# Editing an antibody Fv against a UrcA family protein

The target, a UrcA family protein from Acetobacteraceae: MNTVLTPPALLMVLAMSAAAEPGPRVTTDTLEYCGSLAARLAGMPAATQEPSRSLAAEGMRLCGNGHLRTGIAKLRRAVRAAQAGS

The starting Fv, with each chain numbered sequentially: VH: EVQLLESGGGLVQPGGSLRLSCAASGFTVRDSEMSWVRQAPGKGLEWVSSIAFFEFYGYYADSVKGRFTISRDNSKNTLYLQMNSLRAEDTAVYYCARGPTFGDGFGGGLLVWGQGTTVTVSS VL: QAVLTQPASLSASPGASASLTCTLRSGISVGKYFIYWYQQKPGSPPQYLLRYYSDSNKQQGSGVPSRFSGSKDASANAGILLISGLQSEDEADYYCMIYQGAIYVFGGGTKLTVL

A model of the two together, with the target as the first chain:
């Protein structure tokens, strides 16, 4: 009886390695991703200033109206602008 | 016009459960970060849980993690806190609070508060 | 190991100023955060007063008198709430708060007595 068992910790390490590099076009164009970017911006004082503030407001409006890809793009720009201003 | 009204508090035995509700008006719960904050008798404010913009999963203080679940029902514009395995130290006034909205920018403050609902965990 | 430390009590006379401090734990720089301030009177929910990051990035809460102001003391690693022209209705508990990556952290509160 040739039973080969991989320990759960080893399987999780290999699975994490394989899943850690999803394809470049595997996007998270989801409302959840909009929310996570918004939560990140809420923790950045520089995000309350321009240009981050306007980018974030428009991104949230787009996400709330179902324009997820465009909304996420605006929110990511808002994050980059807030990082530059910090 | 922005209002938050908590309900569902009461007396419960240790190990019991309660569900708190927070009915919101004047804004959309889905588009806001929403939080629960509690205050034990004679004590300070303690953050309990938050649910981020658009999301259906929450963030929790270590003291309640695994026992409490924050959620919202967008069709009723209502925030919930399901409290399980209650302990005496969970006795407090529970406040619902809203963070900033789109028009206020993204500072993560608790800007609008409800009146609170009292939870007493006692034998 | 409290993240935010506030003195338990403070007293000041009507018409004077009170300076309420909120000291961040070593390793957490006050310069990186908004410091949020709340007032709470007995039997009432907390009310948002203001937030302060810098003189160019601050917000007064709706209806909050301008005699309430925020600042920071970088050498003390502290946020400061200044209340000038103290009035008897300013007697309350005052809490500071920071937002630290999806979580909120409150100070222990200061009871301000106006004698």

All structures and binding outcomes here are computed predictions, not measurements.

## Step 1: heavy F53P and Y57I

Can the heavy F53P/Y57I variant out-bind the starting design? Yes, it is predicted to, and it becomes the incumbent.

In CDR-H2, Pro53 rests against target Ala38 and Met60 as phenylalanine did, so an aromatic ring seems unnecessary there. Heavy Ile57 gives up tyrosine's hydrogen bond to target Glu32. These contacts do not explain the gain.

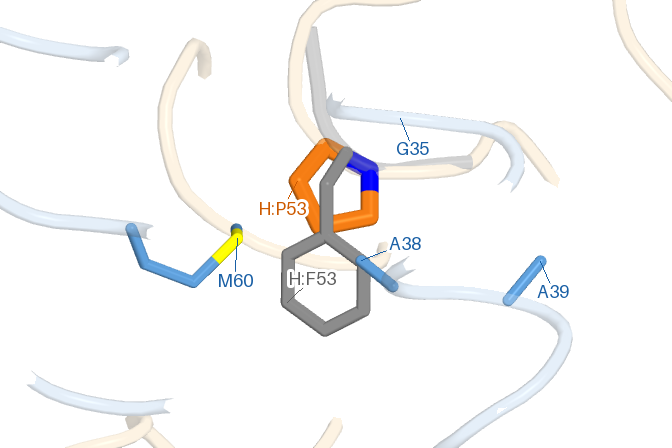
Heavy F53P near target Ala38 and Met60, with the old side chain gray, the new one orange and target residues blue. Here and below, any dashes link polar atoms that lie close in one sampled model; the discussion ignores those that don't recur across predictions.

## Step 2: heavy G107S and light K32Q

After heavy G107S and light K32Q, does predicted binding go down? Yes, it does.

Before and after, heavy position 107 only grazes target Ala42 and Thr48, and light position 32 grazes target Pro45. The binder shifts, perhaps because CDR-H3 relies on glycine's backbone freedom.

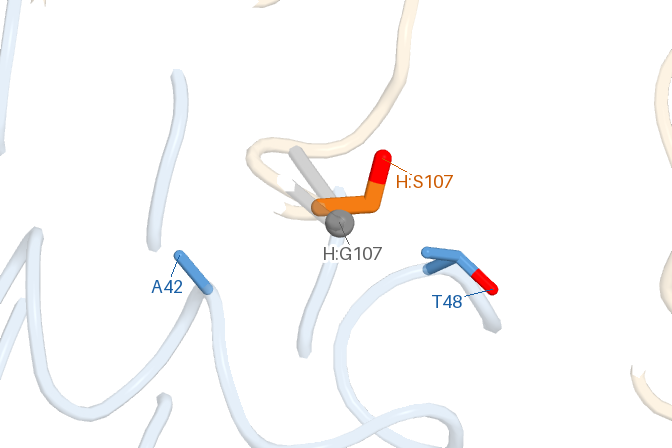
Heavy G107S near target Ala42 and Thr48, with the old binder overlaid on the new pose.

## Step 3: heavy A52L and light F34Y

How would you describe the impact of heavy A52L with light F34Y? Strongly negative, according to the prediction.

In the incumbent, heavy Ala52 skims target Gly35 and Ala39, while light Phe34 lies against target Pro45 and Thr48. Leucine's bulk or tyrosine's hydroxyl might crowd these spots, but the variant cannot be placed reliably, so its contacts are unknown.

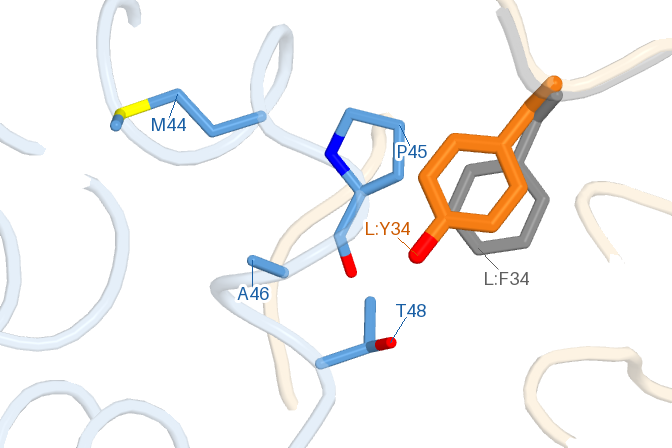
Light F34Y near target Pro45 and Thr48, with the variant overlaid on the earlier pose.

## Step 4: heavy F54Y and light F34M

Do heavy F54Y and light F34M leave binding unchanged? No, predicted binding drops sharply.

Heavy Phe54 covers a largely nonpolar patch of target Leu31, Cys34, Met60, Cys63 and Gly64. Tyrosine loses the last two as the binder moves, suggesting that its hydroxyl fits poorly. Light Met34 keeps target Pro45 but loses Thr48, so either edit could contribute.

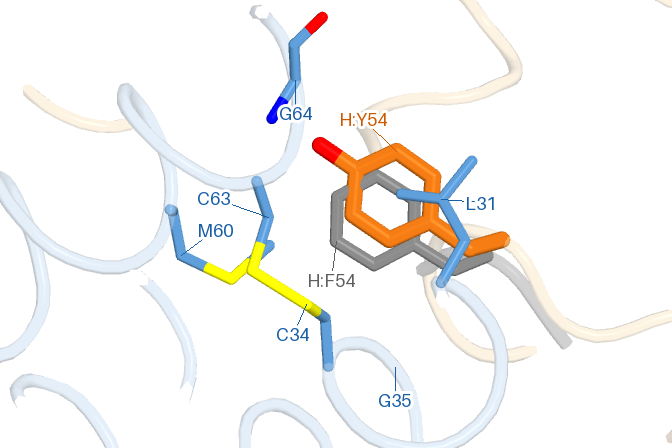
Heavy F54Y near target Leu31, Cys34 and Met60, with the old binder overlaid on the new pose.

## Step 5: heavy G103D and D104E

Is the heavy G103D/D104E variant better than, worse than or the same as the incumbent? Better, as modelled, and both edits are carried forward.

In CDR-H3, Gly103 only brushes target Arg53, whereas Asp103 forms a salt bridge with target Arg61. Heavy Glu104, like the aspartate before it, hardly meets target Arg53. The new charge pair is a plausible explanation, although neither edit is tested alone.

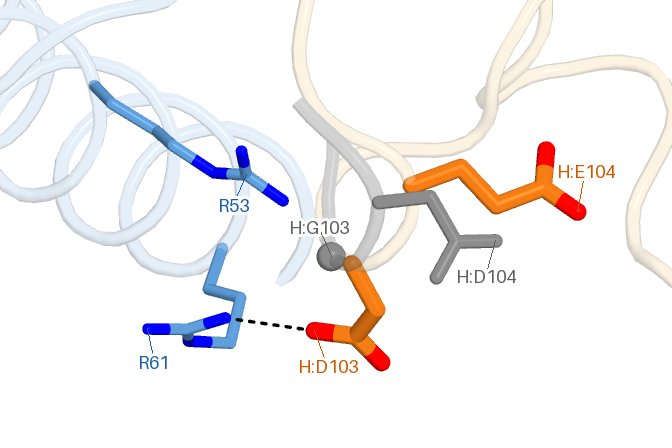
Heavy G103D and D104E with target Arg53 and Arg61.

## Step 6: heavy E55V and light Y104N

Can a variant with heavy E55V and light Y104N out-bind the incumbent? No, it is predicted to fall short.

Heavy Glu55 touches target Gly35 and hydrogen-bonds to the target's Ser36 backbone. Valine's side chain cannot make that bond, and in a shifted pose it meets target Leu31 and Cys63 instead. Light position 104 has no lasting contact either way.

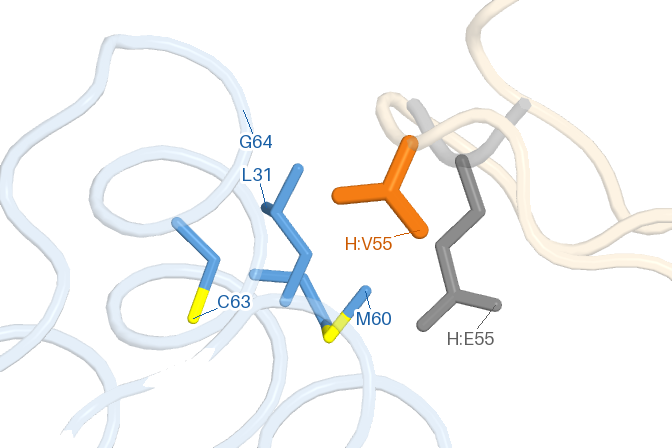
Heavy E55V near target Leu31 and Cys63, with the old binder overlaid on the new pose.

## Step 7: heavy F54L and light F34L

Does binding fall after heavy F54L and light F34L? Yes, the prediction shows a steep fall.

Heavy Leu54 loses target Cys34 and Gly64, and light Leu34 loses target Thr48. Heavy Glu55's hydrogen bond also disappears. Leucine is hydrophobic, but apparently cannot cover what a broad, flat ring does.

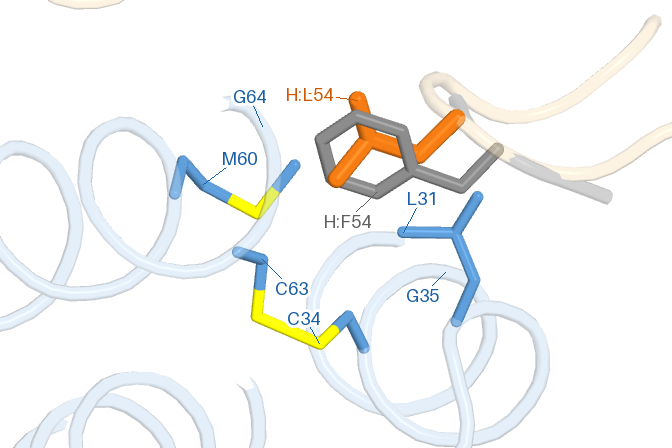
Heavy F54L among target Leu31, Cys34, Met60, Cys63 and Gly64.

## Step 8: heavy F54L and light I103G

What impact do heavy F54L and light I103G have on binding? A strongly negative one is predicted.

Heavy Leu54 retains target Gly64 this time, but target Cys34 and heavy Glu55's hydrogen bond are lost again. Light position 103 makes no stable contact as either residue, which points toward the missing ring without proving it responsible.

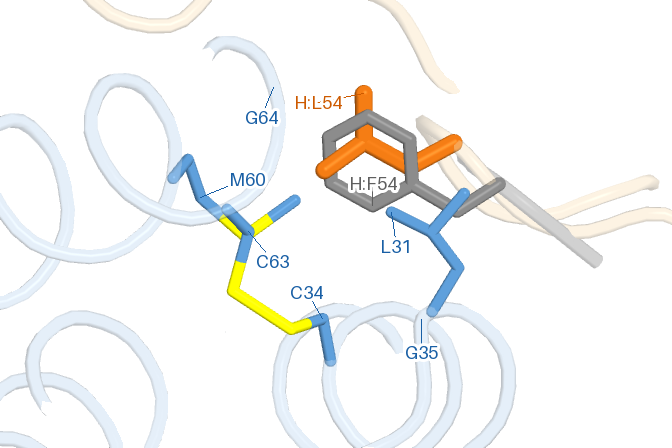
Heavy F54L beside target Leu31, Cys34, Met60 and Gly64.

## Step 9: heavy T101S and light F34L

Is binding unchanged by heavy T101S and light F34L? No, modelled binding goes down.

Light Leu34 again holds target Pro45 and loses Thr48, while heavy position 101 has no steady partner before or after. The drop is smaller than in step 7, suggesting that heavy F54L adds its own cost there.

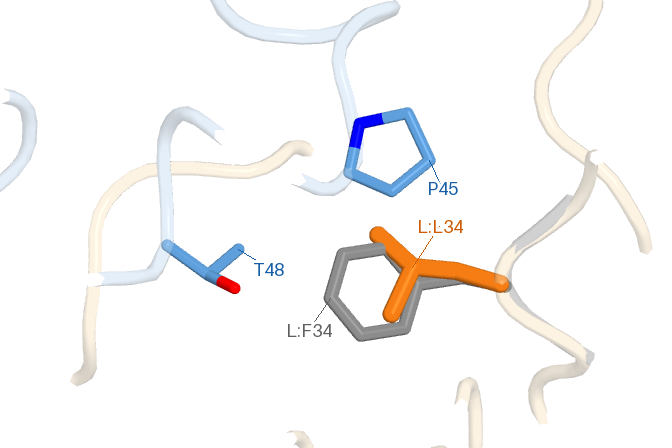
Light F34L near target Pro45 and Thr48, with the old binder overlaid on the new pose.

## Step 10: heavy F102M and light R51Q

With heavy F102M and light R51Q, is predicted binding better, worse or the same? Much worse.

Heavy Phe102 spans target Ala57, Met60 and Arg61. Methionine loses Ala57 and the binder moves, so a flexible chain may be a poor substitute for the ring. In the light framework, Gln51 also loses arginine's faint contact with target Thr48.

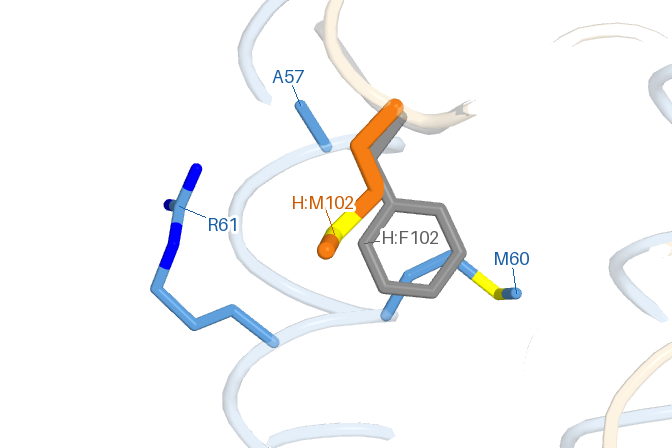
Heavy F102M with target Ala57, Met60 and Arg61.

## Step 11: heavy E33T and E55G

Can the heavy E33T/E55G variant out-bind the incumbent? Yes, in the prediction it can, and it takes over as incumbent.

Heavy Gly55 gives up glutamate's hydrogen bond and merely skims target Leu31 and Glu32. Heavy position 33 has no steady contact either way. The binder resettles, however: heavy Ile57 meets target Glu32, and heavy Phe102 gains target Ala56 and a backbone hydrogen bond to target Arg53. Added flexibility, or less negative charge facing target Glu32, may allow this fit.

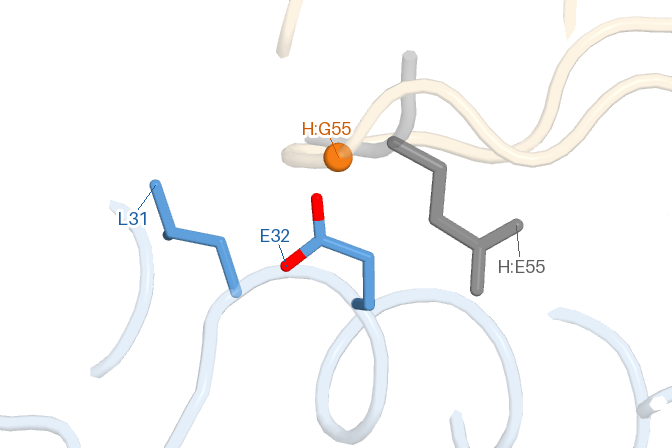
Heavy E55G near target Leu31 and Glu32, with the old binder overlaid on the new pose.

## Step 12: heavy R30H and light S56A

Does predicted binding go down after heavy R30H and light S56A? No, it stays about level, and the incumbent remains.

Heavy Arg30 hydrogen-bonds to the backbone of target Gly64, which histidine scarcely reaches, so that bond appears dispensable. Light position 56 only brushes target Gln49 as either residue.

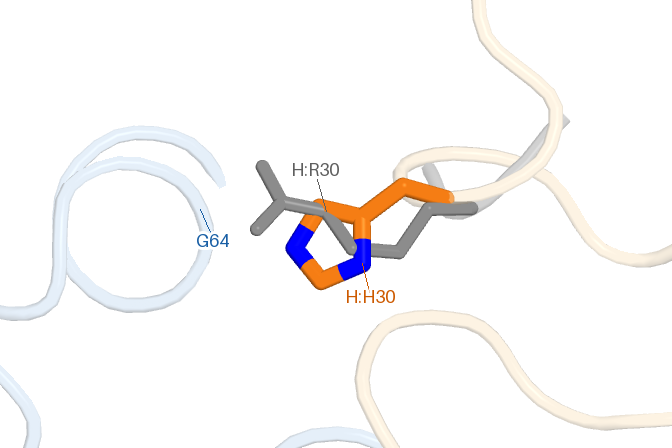
Heavy R30H beside target Gly64.

## Step 13: heavy G107Y and light I28T

How would you describe the effect of heavy G107Y with light I28T? Negative, going by the prediction.

Heavy Tyr107 spreads over target Ala42 through Pro45 and Thr48, far beyond glycine's reach. But the binder shifts, and heavy Phe102 loses target Ala56 and its bond to target Arg53. The added packing seems to cost the loop its fit. Light position 28 has no stable contact in either design.

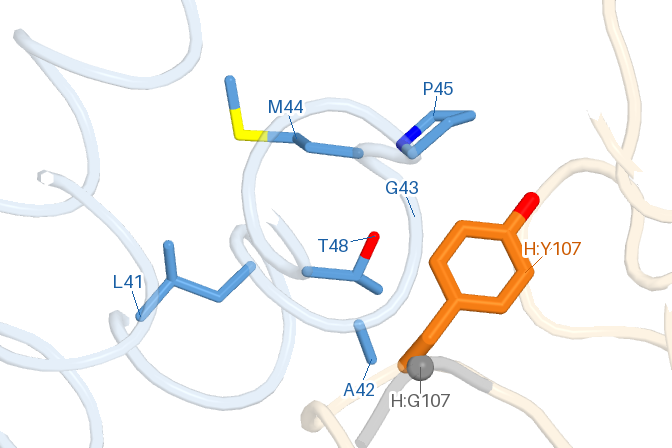
Heavy G107Y against target Ala42, Gly43, Met44, Pro45 and Thr48.

## Step 14: heavy F54Y and G107I

Do heavy F54Y and G107I leave binding as it is? No, computed binding falls a long way.

Heavy Tyr54 hydrogen-bonds to the backbone of target Met60 but loses target Cys34, and heavy Ile107 leans on target Thr48. In the altered pose, heavy Phe102 loses its Arg53 bond and its Ala56 and Ala57 contacts on the target. The new interactions apparently cannot compensate.

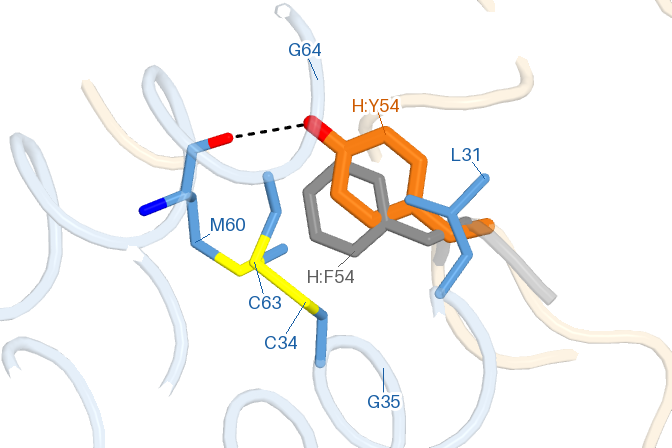
Heavy F54Y among target Leu31, Cys34, Met60 and Gly64.

## Step 15: heavy G107Y and light Y99S

Is the variant with heavy G107Y and light Y99S better, worse or the same? It is predicted to be far worse.

Light Tyr99 lies on target Ala42 and Gly43 and hydrogen-bonds to the target's Ala39 backbone. Serine keeps a hydroxyl but seems too short for that job. The binder moves, leaving heavy Tyr107 against only target Ala42. The deeper loss than in step 13 suggests that light Tyr99 matters.

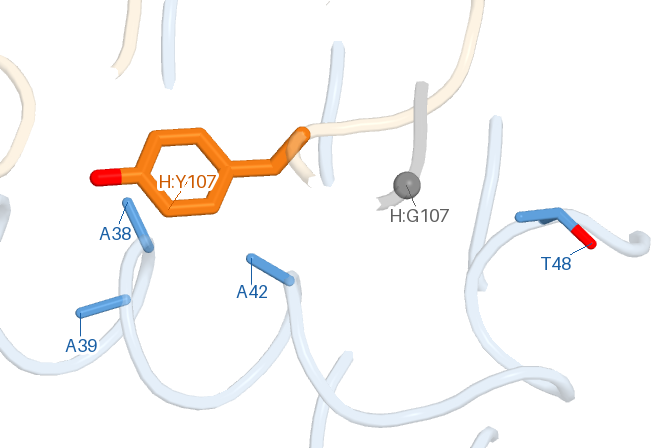
Heavy G107Y near target Ala38, Ala39, Ala42 and Thr48.

## Step 16: heavy F54Y and G105M

Can the heavy F54Y/G105M variant out-bind the incumbent? No, it falls far short in the prediction.

Heavy Tyr54 loses target Cys34 and Cys63. Heavy Met105 finds no lasting partner, whereas glycine grazes target Thr48 and Arg53. As in the other Tyr54 variants, the binder shifts, here costing heavy Phe102 its bond to target Arg53.

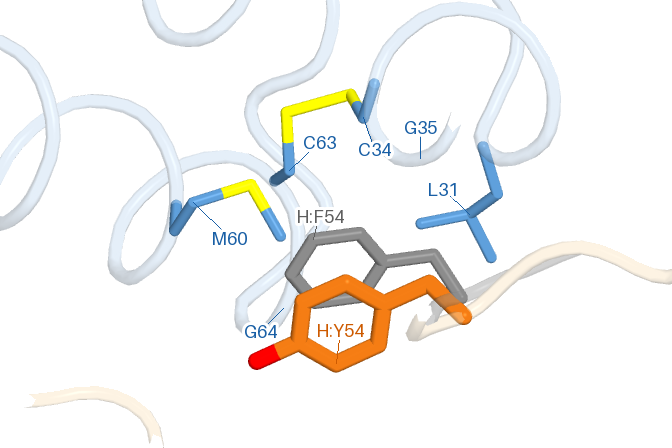
Heavy F54Y beside target Leu31, Cys34, Met60 and Cys63.

## The final design

The best design is the incumbent from step 11, predicted to bind far better than the start, with a confidently modelled interface. It carries heavy E33T, F53P, E55G, Y57I, G103D and D104E.

Its sequence: VH: EVQLLESGGGLVQPGGSLRLSCAASGFTVRDSTMSWVRQAPGKGLEWVSSIAPFGFIGYYADSVKGRFTISRDNSKNTLYLQMNSLRAEDTAVYYCARGPTFDEGFGGGLLVWGQGTTVTVSS VL: QAVLTQPASLSASPGASASLTCTLRSGISVGKYFIYWYQQKPGSPPQYLLRYYSDSNKQQGSGVPSRFSGSKDASANAGILLISGLQSEDEADYYCMIYQGAIYVFGGGTKLTVL

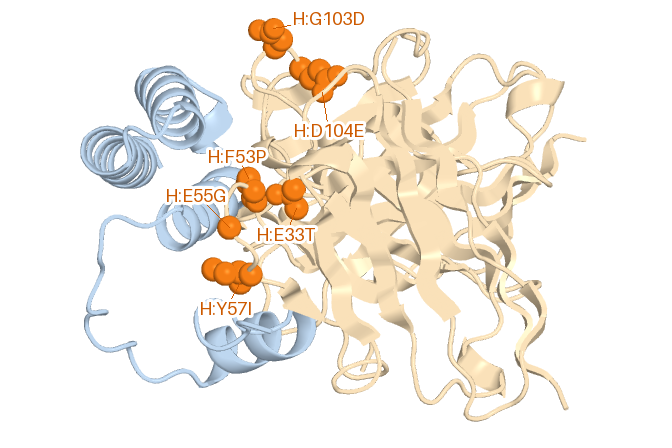
The final complex, with the target pale blue, the binder pale orange and side chains that differ from the start as orange spheres.

## What this target wants

The predictions favor aromatic rings laid on the target's helices. Heavy Phe54 covers the patch around target Cys34 and Met60, heavy Phe102 covers target Ala56, Ala57 and Met60, and light Phe34 covers target Pro45 and Thr48. Light Tyr99 combines packing with a hydrogen bond to the target backbone. Heavy Phe106 and light Tyr53 add packing and light Asn57 adds hydrogen bonds, though no step tests them.

Around these rings, the predictions favor compact residues at heavy 53 and 55, glycine at heavy 107, and acidic residues at heavy 103 and 104, although the salt bridge to target Arg61 is not among the final contacts.

Because the edits come in pairs, each preference is an inference. The predictions weigh most consistently against tyrosine or leucine at heavy 54, replacing light Phe34, and adding a side chain at heavy 107, even one that touches more of the target.